Mutating a two-helix minibinder against a tail assembly chaperone

The target is a tail assembly chaperone from Salinicoccus roseus.

Target sequence: MTENKQNNVNQNNVVDLEFDDAYQDIGVRGEIFRLDLSDLALKKLSVRFRDTGIRLQELDTELNPDTATEEDIERIMDAIQSEMRQAIDKTFGEGEYDRLYKLAGGSTSNILKFINTVTNIIDDRREKQQKEAQQSKAQQHLKQKRRNAPKKTAGTKQ

Starting binder sequence: MKKSIEEKVAKMKVLLDAVEFIFNGLKVIIDLFQSDDEDEAEEIEKKLEKLLKTFSEAFKKFIDSN

Backbone model:
């Protein structure tokens, strides 16, 4: 844990390398949910959520207003909750949907707000990493031009 | 009785839409996070924007129907 992130300790012939954390902690009413952003974890989630989407689409097809019974409605609601449980538990660990649901006051709308927040967190991190990668590539091109030739510009990068 | 079931089915479909769109959006952003192809990423990014907008609309309908 470092509080001086912009003030690297500089020793002779040492360049400090900082890594971004491969996780994001999310606070919900004082409790922490850790989103694993490692390559392997995300690959598993992509497969899980594809299957989640397929199942939800099947449930939508099963829900027919002309033939549905009260039992069908209850079964499909349970199935929707089961799909959300499987998706959340795959993301955060077994039992984590139940912990989240209690913190959410048993409100499905709060669960959806949480999932939307997770989506935005991942998107924000992706955009930051892309911006940093483009800046690094631009710096490499500038260093190559200075080292190879005296000041010669055929077109300025940004 | 049938009208009551039709109303419950309609509310359930609004819920299903919201859940479906947000999980589809979550899958899309995960795939985008892992993408190395800038051209493919731009196409997926447009898909994500559409999914998140559609989720917001479905979520609002779900809240209003409850």
């Amino acid at each position: 844990m470092t509080e001086n992130k912009q003030n690297n300790v500089n020793q002779n012939n040492v360049v400090d390398l900082e890594f971004d954390d491969a996780y994001q902690d999310i606070g919900v009413r004082g409790e922490i949910f850790r989103l694993d952003l490692s390559d392997l974890a995300l690959k598993k989630l992509s497969v899980r959520f594809r299957d989640t989407g397929i199942r939800l689409q099947e449930l939508d097809t099963e829900l027919n207003p002309d033939t549905a019974t009260e039992e069908d409605i209850e079964r499909i609601m349970d199935a929707i909750q089961s799909e959300m449980r499987q998706a959340i538990d795959k993301t955060f660990g077994e039992g984590e949907y139940d912990r989240l649901y209690k913190l959410a006051g048993g409100s499905t709308s709060n669960i959806l707000k949480f999932i939307n927040t997770v989506t935005n967190i991942i998107d924000d991190r992706r955009e930051k990493q892309q911006k940093e990668a483009q800046q690094s590539k631009a710096q490499q091109h500038l260093k190559q031009k200075r080292r190879n030739a005296p000041k010669k510009t055929a077109g300025t990068k940004q | 009785m049938k009208k009551s079931i039709e109303e419950k089915v309609a509310k359930m479909k609004v819920l299903l839409d919201a859940v479906e769109f947000i999980f589809n959006g979550l899958k899309v952003i995960i795939d985008l996070f892992q993408s190395d192809d800038e051209d493919e990423a731009e196409e997926i990014e447009k898909k994500l924007e559409k999914l998140l907008k559609t989720f917001s609309e479905a979520f609002k309908k779900f809240i209003d129907s409850n």

Every structure and outcome here reflects a computed prediction of the interface, not an experiment.

1. Met12→Ala/Leu32→Ile changes both ends of the binder's first helix. Met12 nestles among the target's Leu63, Ile73, Ile76, Met77 and Ile80, while Leu32 lies against the target's Arg126. The pair is predicted to be deleterious, so the starting design remains the parent. Ile32 keeps its arginine contact, but Ala12 only grazes the hydrophobic patch. Leaving that patch underfilled is the likelier cost, though the mutations are not tested separately.

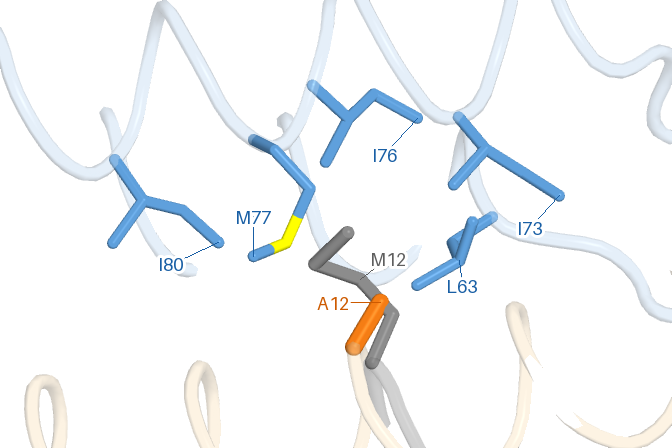
Met12→Ala beside the target's Leu63, Ile73, Ile76, Met77 and Ile80, with the old side chain gray, the new one orange and target residues blue. Here and below, any dashes link polar atoms that lie close in one sampled model; the description keeps to bonds found in a majority of the models.

2. Lys8→Trp/Lys27→Asp replaces two first-helix lysines. Lys8 forms a salt bridge with the target's Glu70 and touches its Ile73; Lys27 lies along the target's Phe49 and Arg50. This variant is expected to be a much weaker binder. It cannot be placed reliably on the target, so there are no new contacts to interpret, although tryptophan could not preserve the salt bridge.

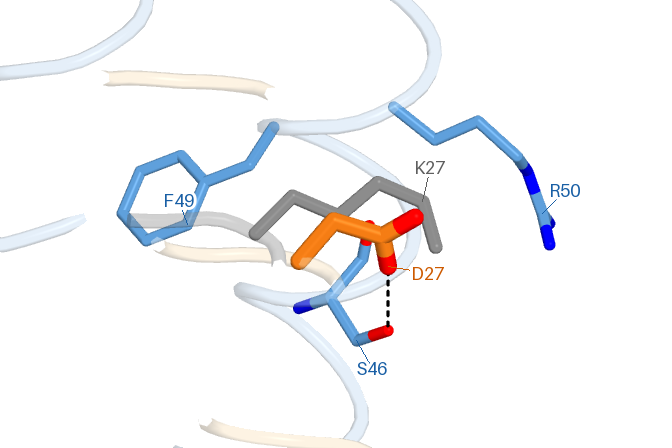
Lys27→Asp near the target's Ser46, Phe49 and Arg50.

3. Lys8→Glu/Phe23→Met alters the same salt-bridging lysine and a mid-helix ring surrounded by the target's Phe49, Thr52, Met84, Ala87 and Ile115. The combination is predicted to be very harmful. Glu8 loses the bridge, and Met23 no longer reaches the target's Met84 or Ile115. Both an acid facing an acid and a less completely filled pocket could contribute.

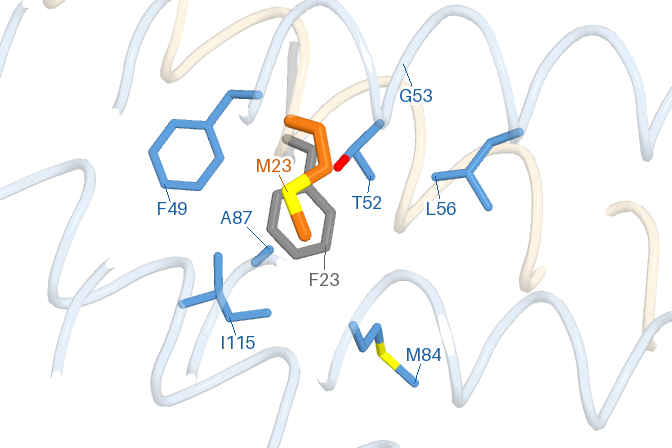
Phe23→Met among the target's Phe49, Thr52, Met84, Ala87 and Ile115.

4. In Ala18→Ile/Phe59→Tyr, the first-helix alanine just brushes the target's Leu112, and the second-helix phenylalanine rests on the target's Ser109 and Leu112. The mutations are expected to reduce affinity. Ile18 gains no real contact, Tyr59 sits only loosely against the target, and the binder's Met12 and Ile22 each lose a neighbor. The extra bulk may disturb how the helices seat.

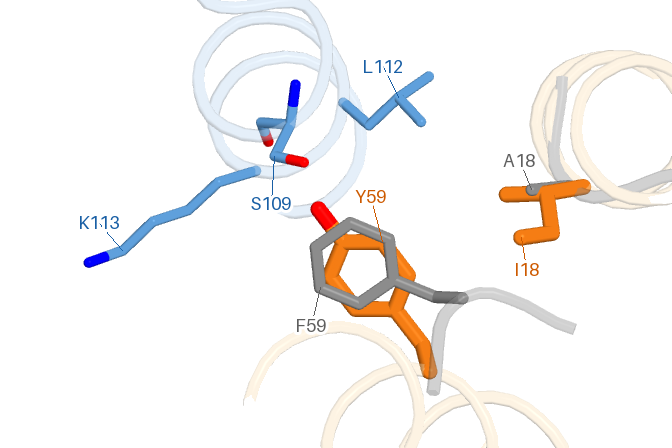
Phe59→Tyr and Ala18→Ile with the target's Ser109, Leu112 and Lys113.

5. Leu15→Phe/Gln34→Met involves a first-helix leucine touching the target's Met77 and a glutamine at that helix's end, which contacts the target's Leu42 and hydrogen-bonds to the backbone of its Asp39. The change is predicted to be neutral, and the parent stays. Phe15 extends to the target's Ile80 and Thr108, while Met34 gives up the hydrogen bond and adds contact with the target's Lys43. Gains and losses may cancel.

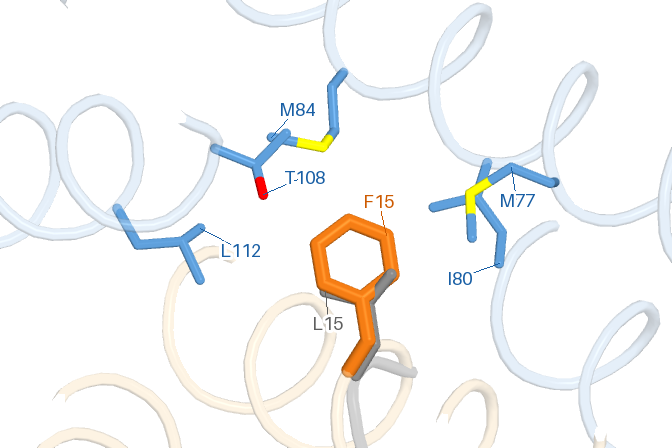
Leu15→Phe near the target's Met77, Ile80 and Thr108.

6. Phe33→Ile/Phe59→Tyr revisits the ring on the target's Ser109 and Leu112, now together with Phe33, which lies late in the first helix among the target's Leu42, Ile122, Arg125, Arg126 and Gln129. This pairing is predicted to be beneficial and becomes the parent. Ile33 keeps the target's Leu42 and Arg126, and its backbone hydrogen-bonds to Gln129. Tyr59 hydrogen-bonds to the backbone of the target's Ser109 and also meets Lys113. The smaller residue at 33 may let the binder settle better. Since Tyr59 also appeared in trial 4, its value may depend on the accompanying mutation.

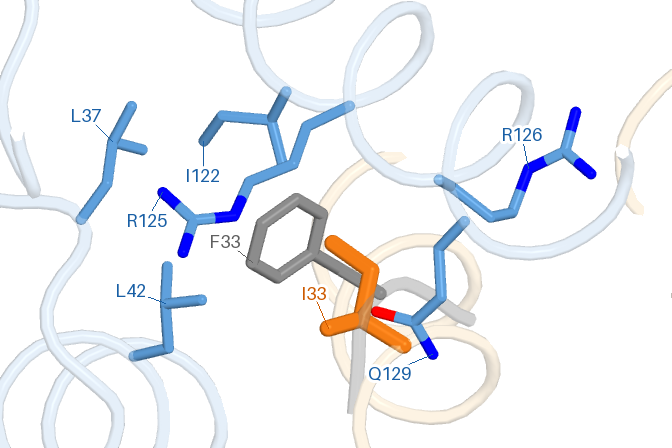
Phe33→Ile with the target's Leu42, Ile122, Arg125, Arg126 and Gln129.

7. Glu6→Arg/Leu32→Phe changes an early first-helix residue that skims the target's Pro65, along with the leucine against the target's Arg126. A weaker binder is expected. Arg6 gains a salt bridge to the target's Asp66 and Phe32 adds contact with its Gln130, but the binder's Ile33 loses the target's Leu42 and Tyr59 loses its hydrogen bond. Peripheral gains apparently fail to make up for poorer seating elsewhere.

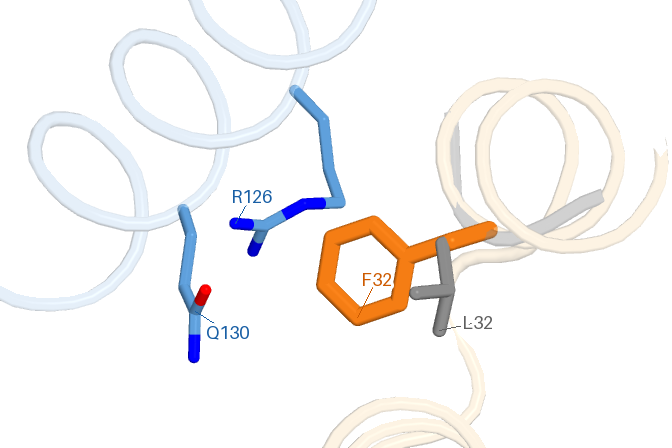
Leu32→Phe beside the target's Arg126 and Gln130.

8. Ala18→Ile/Glu38→Tyr pairs the alanine near the target's Leu112 with a glutamate at the start of the second helix, salt-bridged to the target's Lys137. Together they are expected to reduce affinity sharply. Ile18 now contacts the leucine, and Tyr38 lies on the target's Ala133. The binder's Asp39 takes over the bridge, so charge alone explains little. Ile18 has now appeared in two poorer variants, suggesting crowding there.

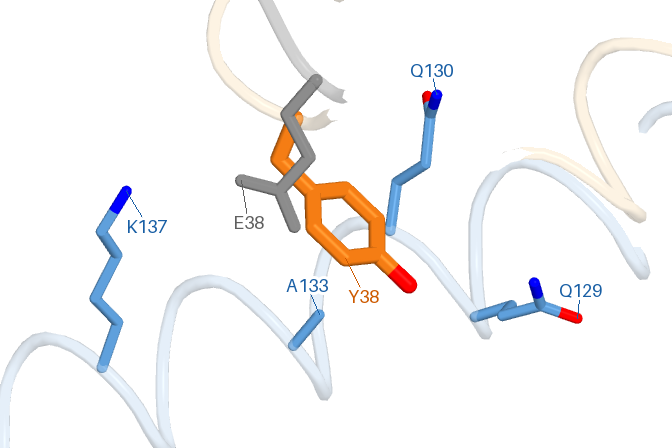
Glu38→Tyr near the target's Gln129, Gln130, Ala133 and Lys137.

9. Leu15→Ala/Ile22→Thr shrinks two first-helix residues. In this parent Leu15 touches the target's Met77, Ile80 and Thr108, and Ile22 touches its Ile115 and Thr119. The result is predicted to be strongly deleterious. Ala15 makes no consistent contact, and the more polar Thr22 retains only the target's Ile115. Burying less hydrophobic surface in the middle of the interface is a plausible cause.

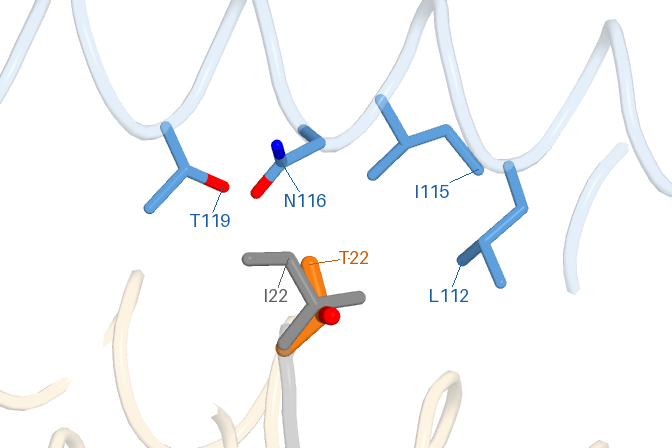
Ile22→Thr with the target's Leu112, Ile115, Asn116 and Thr119.

10. Glu20→Thr/Ile30→Ala stays on the first helix. Glu20 lies against the target's Leu56 and Gln57, close to its like-charged Asp60, while Ile30 sits among the target's Leu42, Leu45, Ser46 and Phe49. These mutations are predicted to be harmful. Thr20 keeps the target's Leu56 and removes the charge conflict, but Ala30 reaches only Ser46. The vacated hydrophobic space probably outweighs any electrostatic relief.

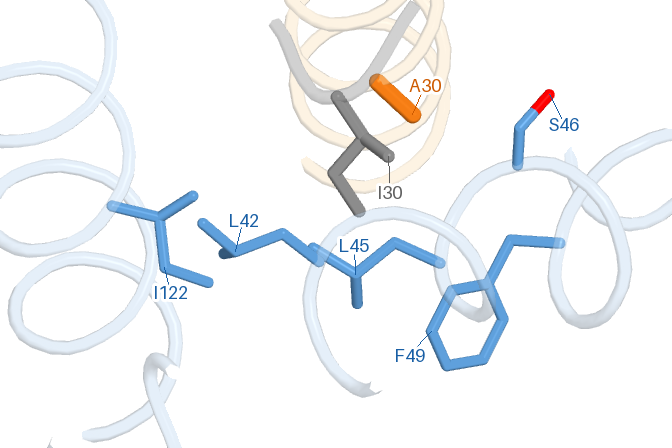
Ile30→Ala among the target's Leu42, Leu45, Ser46 and Phe49.

11. Leu15→Val/Glu38→Gln shortens the leucine on the target's Met77, Ile80 and Thr108 and neutralizes the partner of its Lys137. The variant is expected to be a far weaker binder. Val15 merely grazes the target's Thr108, and Gln38 has no lasting contact. With alanine and valine in poor variants and phenylalanine in a neutral one, position 15 seems to need at least leucine's reach, though the lost salt bridge may matter too.

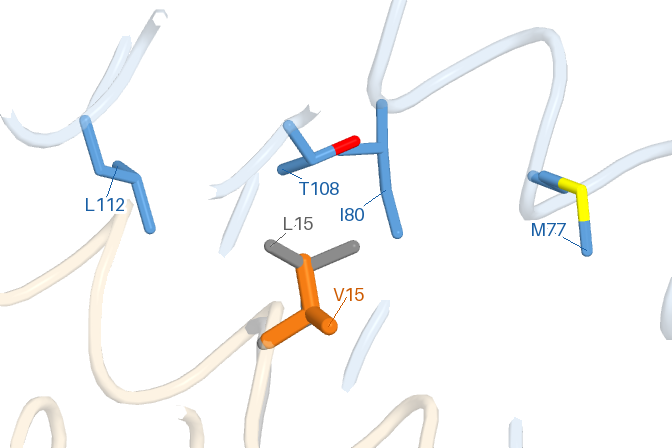
Leu15→Val near the target's Met77, Ile80, Thr108 and Leu112.

12. Ala18→Val/Phe55→His changes the alanine beside the target's Leu112 and a second-helix ring resting on the target's Asn116. The pair is expected to reduce affinity. Val18 adds no contact, His55 loses touch with the target, and the binder's Glu45 loses its bridge to the target's Arg126. Branching at 18 or a smaller, polar ring at 55 could disturb the helices' arrangement.

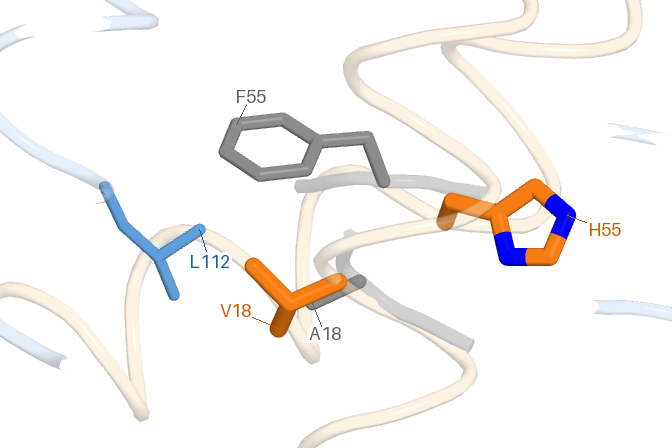
Phe55→His and Ala18→Val with the target's Leu112, the old binder superimposed on the new pose.

13. Asp17→Arg/Lys27→Tyr replaces two charged first-helix residues: Asp17 lies near the target's like-charged Asp60, and Lys27 now touches its Arg50. The substitutions are expected to enhance affinity, and this design becomes the parent. Tyr27 spreads across the target's Ser46, Phe49 and Arg50, a surface suited to an aromatic ring. Arg17 makes no persistent contact, so any help from it probably comes from removing repulsion. Either mutation or both could be responsible.

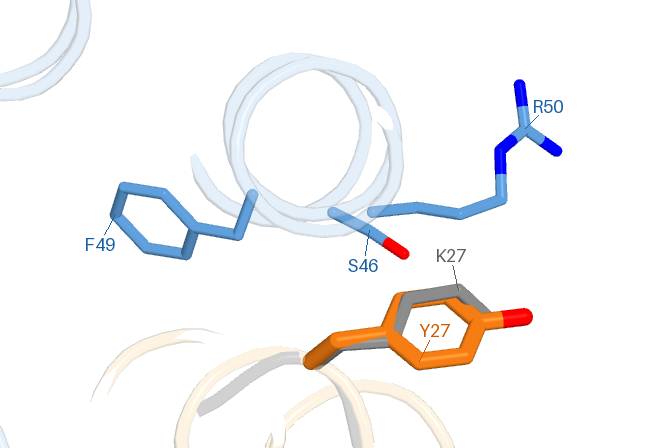
Lys27→Tyr beside the target's Ser46, Phe49 and Arg50.

14. Ile22→Phe/Leu32→Ile alters the isoleucine on the target's Ile115 and Thr119 and the leucine on its Arg126. The prediction is that this is very harmful. Ile32 keeps its contact, while Phe22 exchanges the target's Thr119 for Asn116. The binder's Val19, Ile33 and Phe55 all lose contacts, despite some gains nearby, suggesting that the ring wedges the helix out of position.

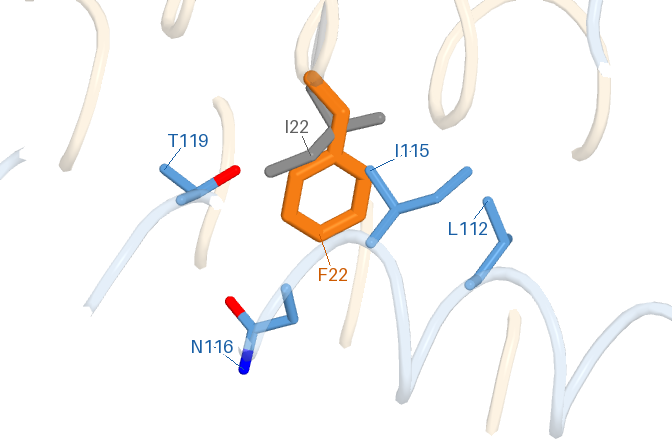
Ile22→Phe with the target's Leu112, Ile115, Asn116 and Thr119.

15. Ile22→Phe/Ile29→Met combines the same substitution with one two turns along, where Ile29 meets the target's Ile122, Asp123 and Arg126. A much weaker binder is expected. Phe22 sits as before, and Met29 trades the target's Ile122 for Thr119. The binder's Val19 and Ile33 lose the same contacts as in trial 14, which casts suspicion on the shared phenylalanine.

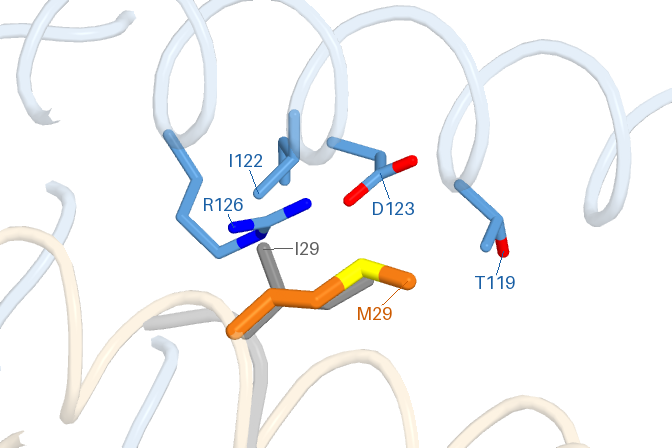
Ile29→Met near the target's Thr119, Ile122, Asp123 and Arg126.

16. Leu26→Met/Ile29→Met changes that isoleucine again, plus the leucine between the target's Phe49 and Thr119. The double methionine is predicted to be highly deleterious. Met26 extends to the target's Val118 and Ile122, while Met29 gains Thr119 and loses Arg126. The losses at the binder's Val19 and Ile33 recur without Phe22, so they are not specific to that ring. This stretch seems to favor compact, branched side chains over longer, flexible ones.

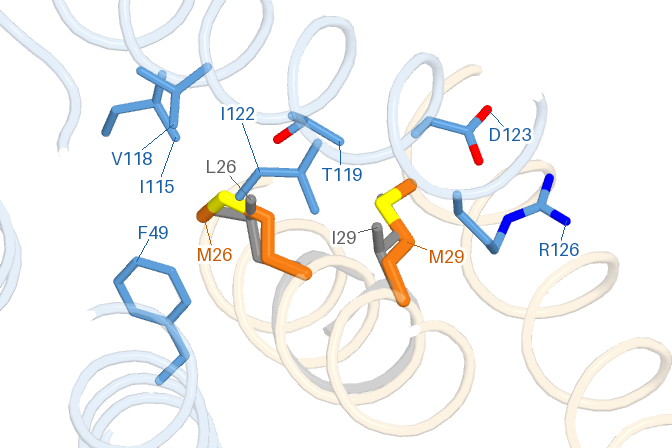
Leu26→Met and Ile29→Met with the target's Phe49, Val118, Thr119, Ile122, Asp123 and Arg126.

17. Val9→Pro/Tyr27→Glu replaces a first-helix valine tucked against the target's Leu63, Pro65 and Ile73, and the tyrosine over its Ser46, Phe49 and Arg50. The change is expected to reduce affinity greatly. The binder adopts a different pose, with neither new residue in steady contact. Proline probably disrupts the helix, and glutamate cannot cover the surface as a ring does.

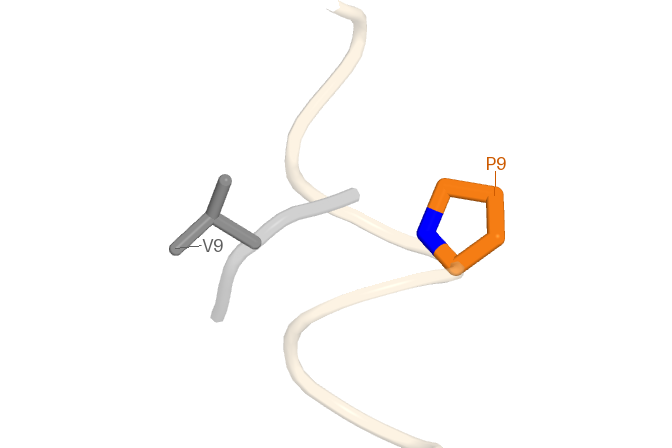
Val9→Pro, with the old binder superimposed on the new pose and no target residue near enough to draw.

18. Ile30→Tyr/Leu52→Lys changes the isoleucine among the target's Leu42, Leu45, Ser46 and Phe49, and a second-helix leucine that skims the target's Thr119 and Asp123. This is predicted to be severely harmful. The pose shifts, Tyr30 loses both target leucines, and Lys52 finds no stable partner. Tyrosine may be too large for the site, and lysine may unsettle packing between the binder's helices.

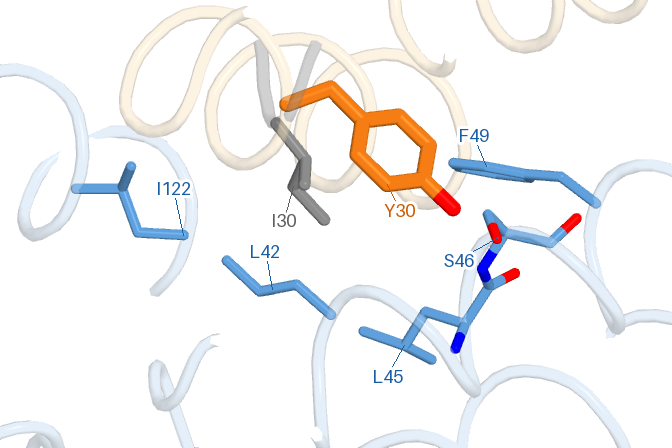
Ile30→Tyr among the target's Leu42, Leu45, Ser46 and Phe49.

The best design is the one from trial 13, carrying Asp17→Arg/Lys27→Tyr/Phe33→Ile/Phe59→Tyr. Its interface is modelled with confidence, and it is expected to be a much stronger binder than the starting design.

Final binder sequence: MKKSIEEKVAKMKVLLRAVEFIFNGLYVIIDLIQSDDEDEAEEIEKKLEKLLKTFSEAYKKFIDSN

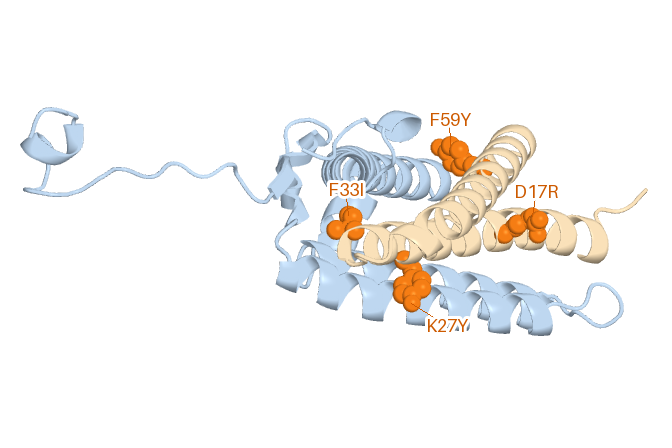
The final complex, with the target pale blue, the binder pale orange and side chains that differ from the start as orange spheres.

Although every mutation was tested in a pair, the predictions consistently favor a long, closely fitted hydrophobic stripe on the binder's first helix. Val9, Met12, Leu15 and Leu16 cover the target's patch around Leu63, Ile73, Met77 and Ile80, with long nonpolar side chains preferred at 12 and 15. The binder's Val19 and Phe23 fill the center. Branched aliphatic residues suit binder positions 22, 26, 29, 30 and 33, along the target's surface from Ile115 to Arg126 and around its Leu42 and Phe49.

At the edges, the predictions favor tyrosine at binder position 27, over the target's Phe49 and Arg50, and accommodate another at 59, hydrogen-bonded to the target's Ser109 backbone. They also support keeping the binder's Phe55 and its charged Lys8, Lys13, Glu38 and Glu45, facing the target's Glu70, Asp60, Lys137 and Arg126 respectively. On the binder, they argue against acids at 17 or 27, branched residues at 18, rings at 22 or 30, proline within the first helix, and small residues that leave the hydrophobic patches unfilled.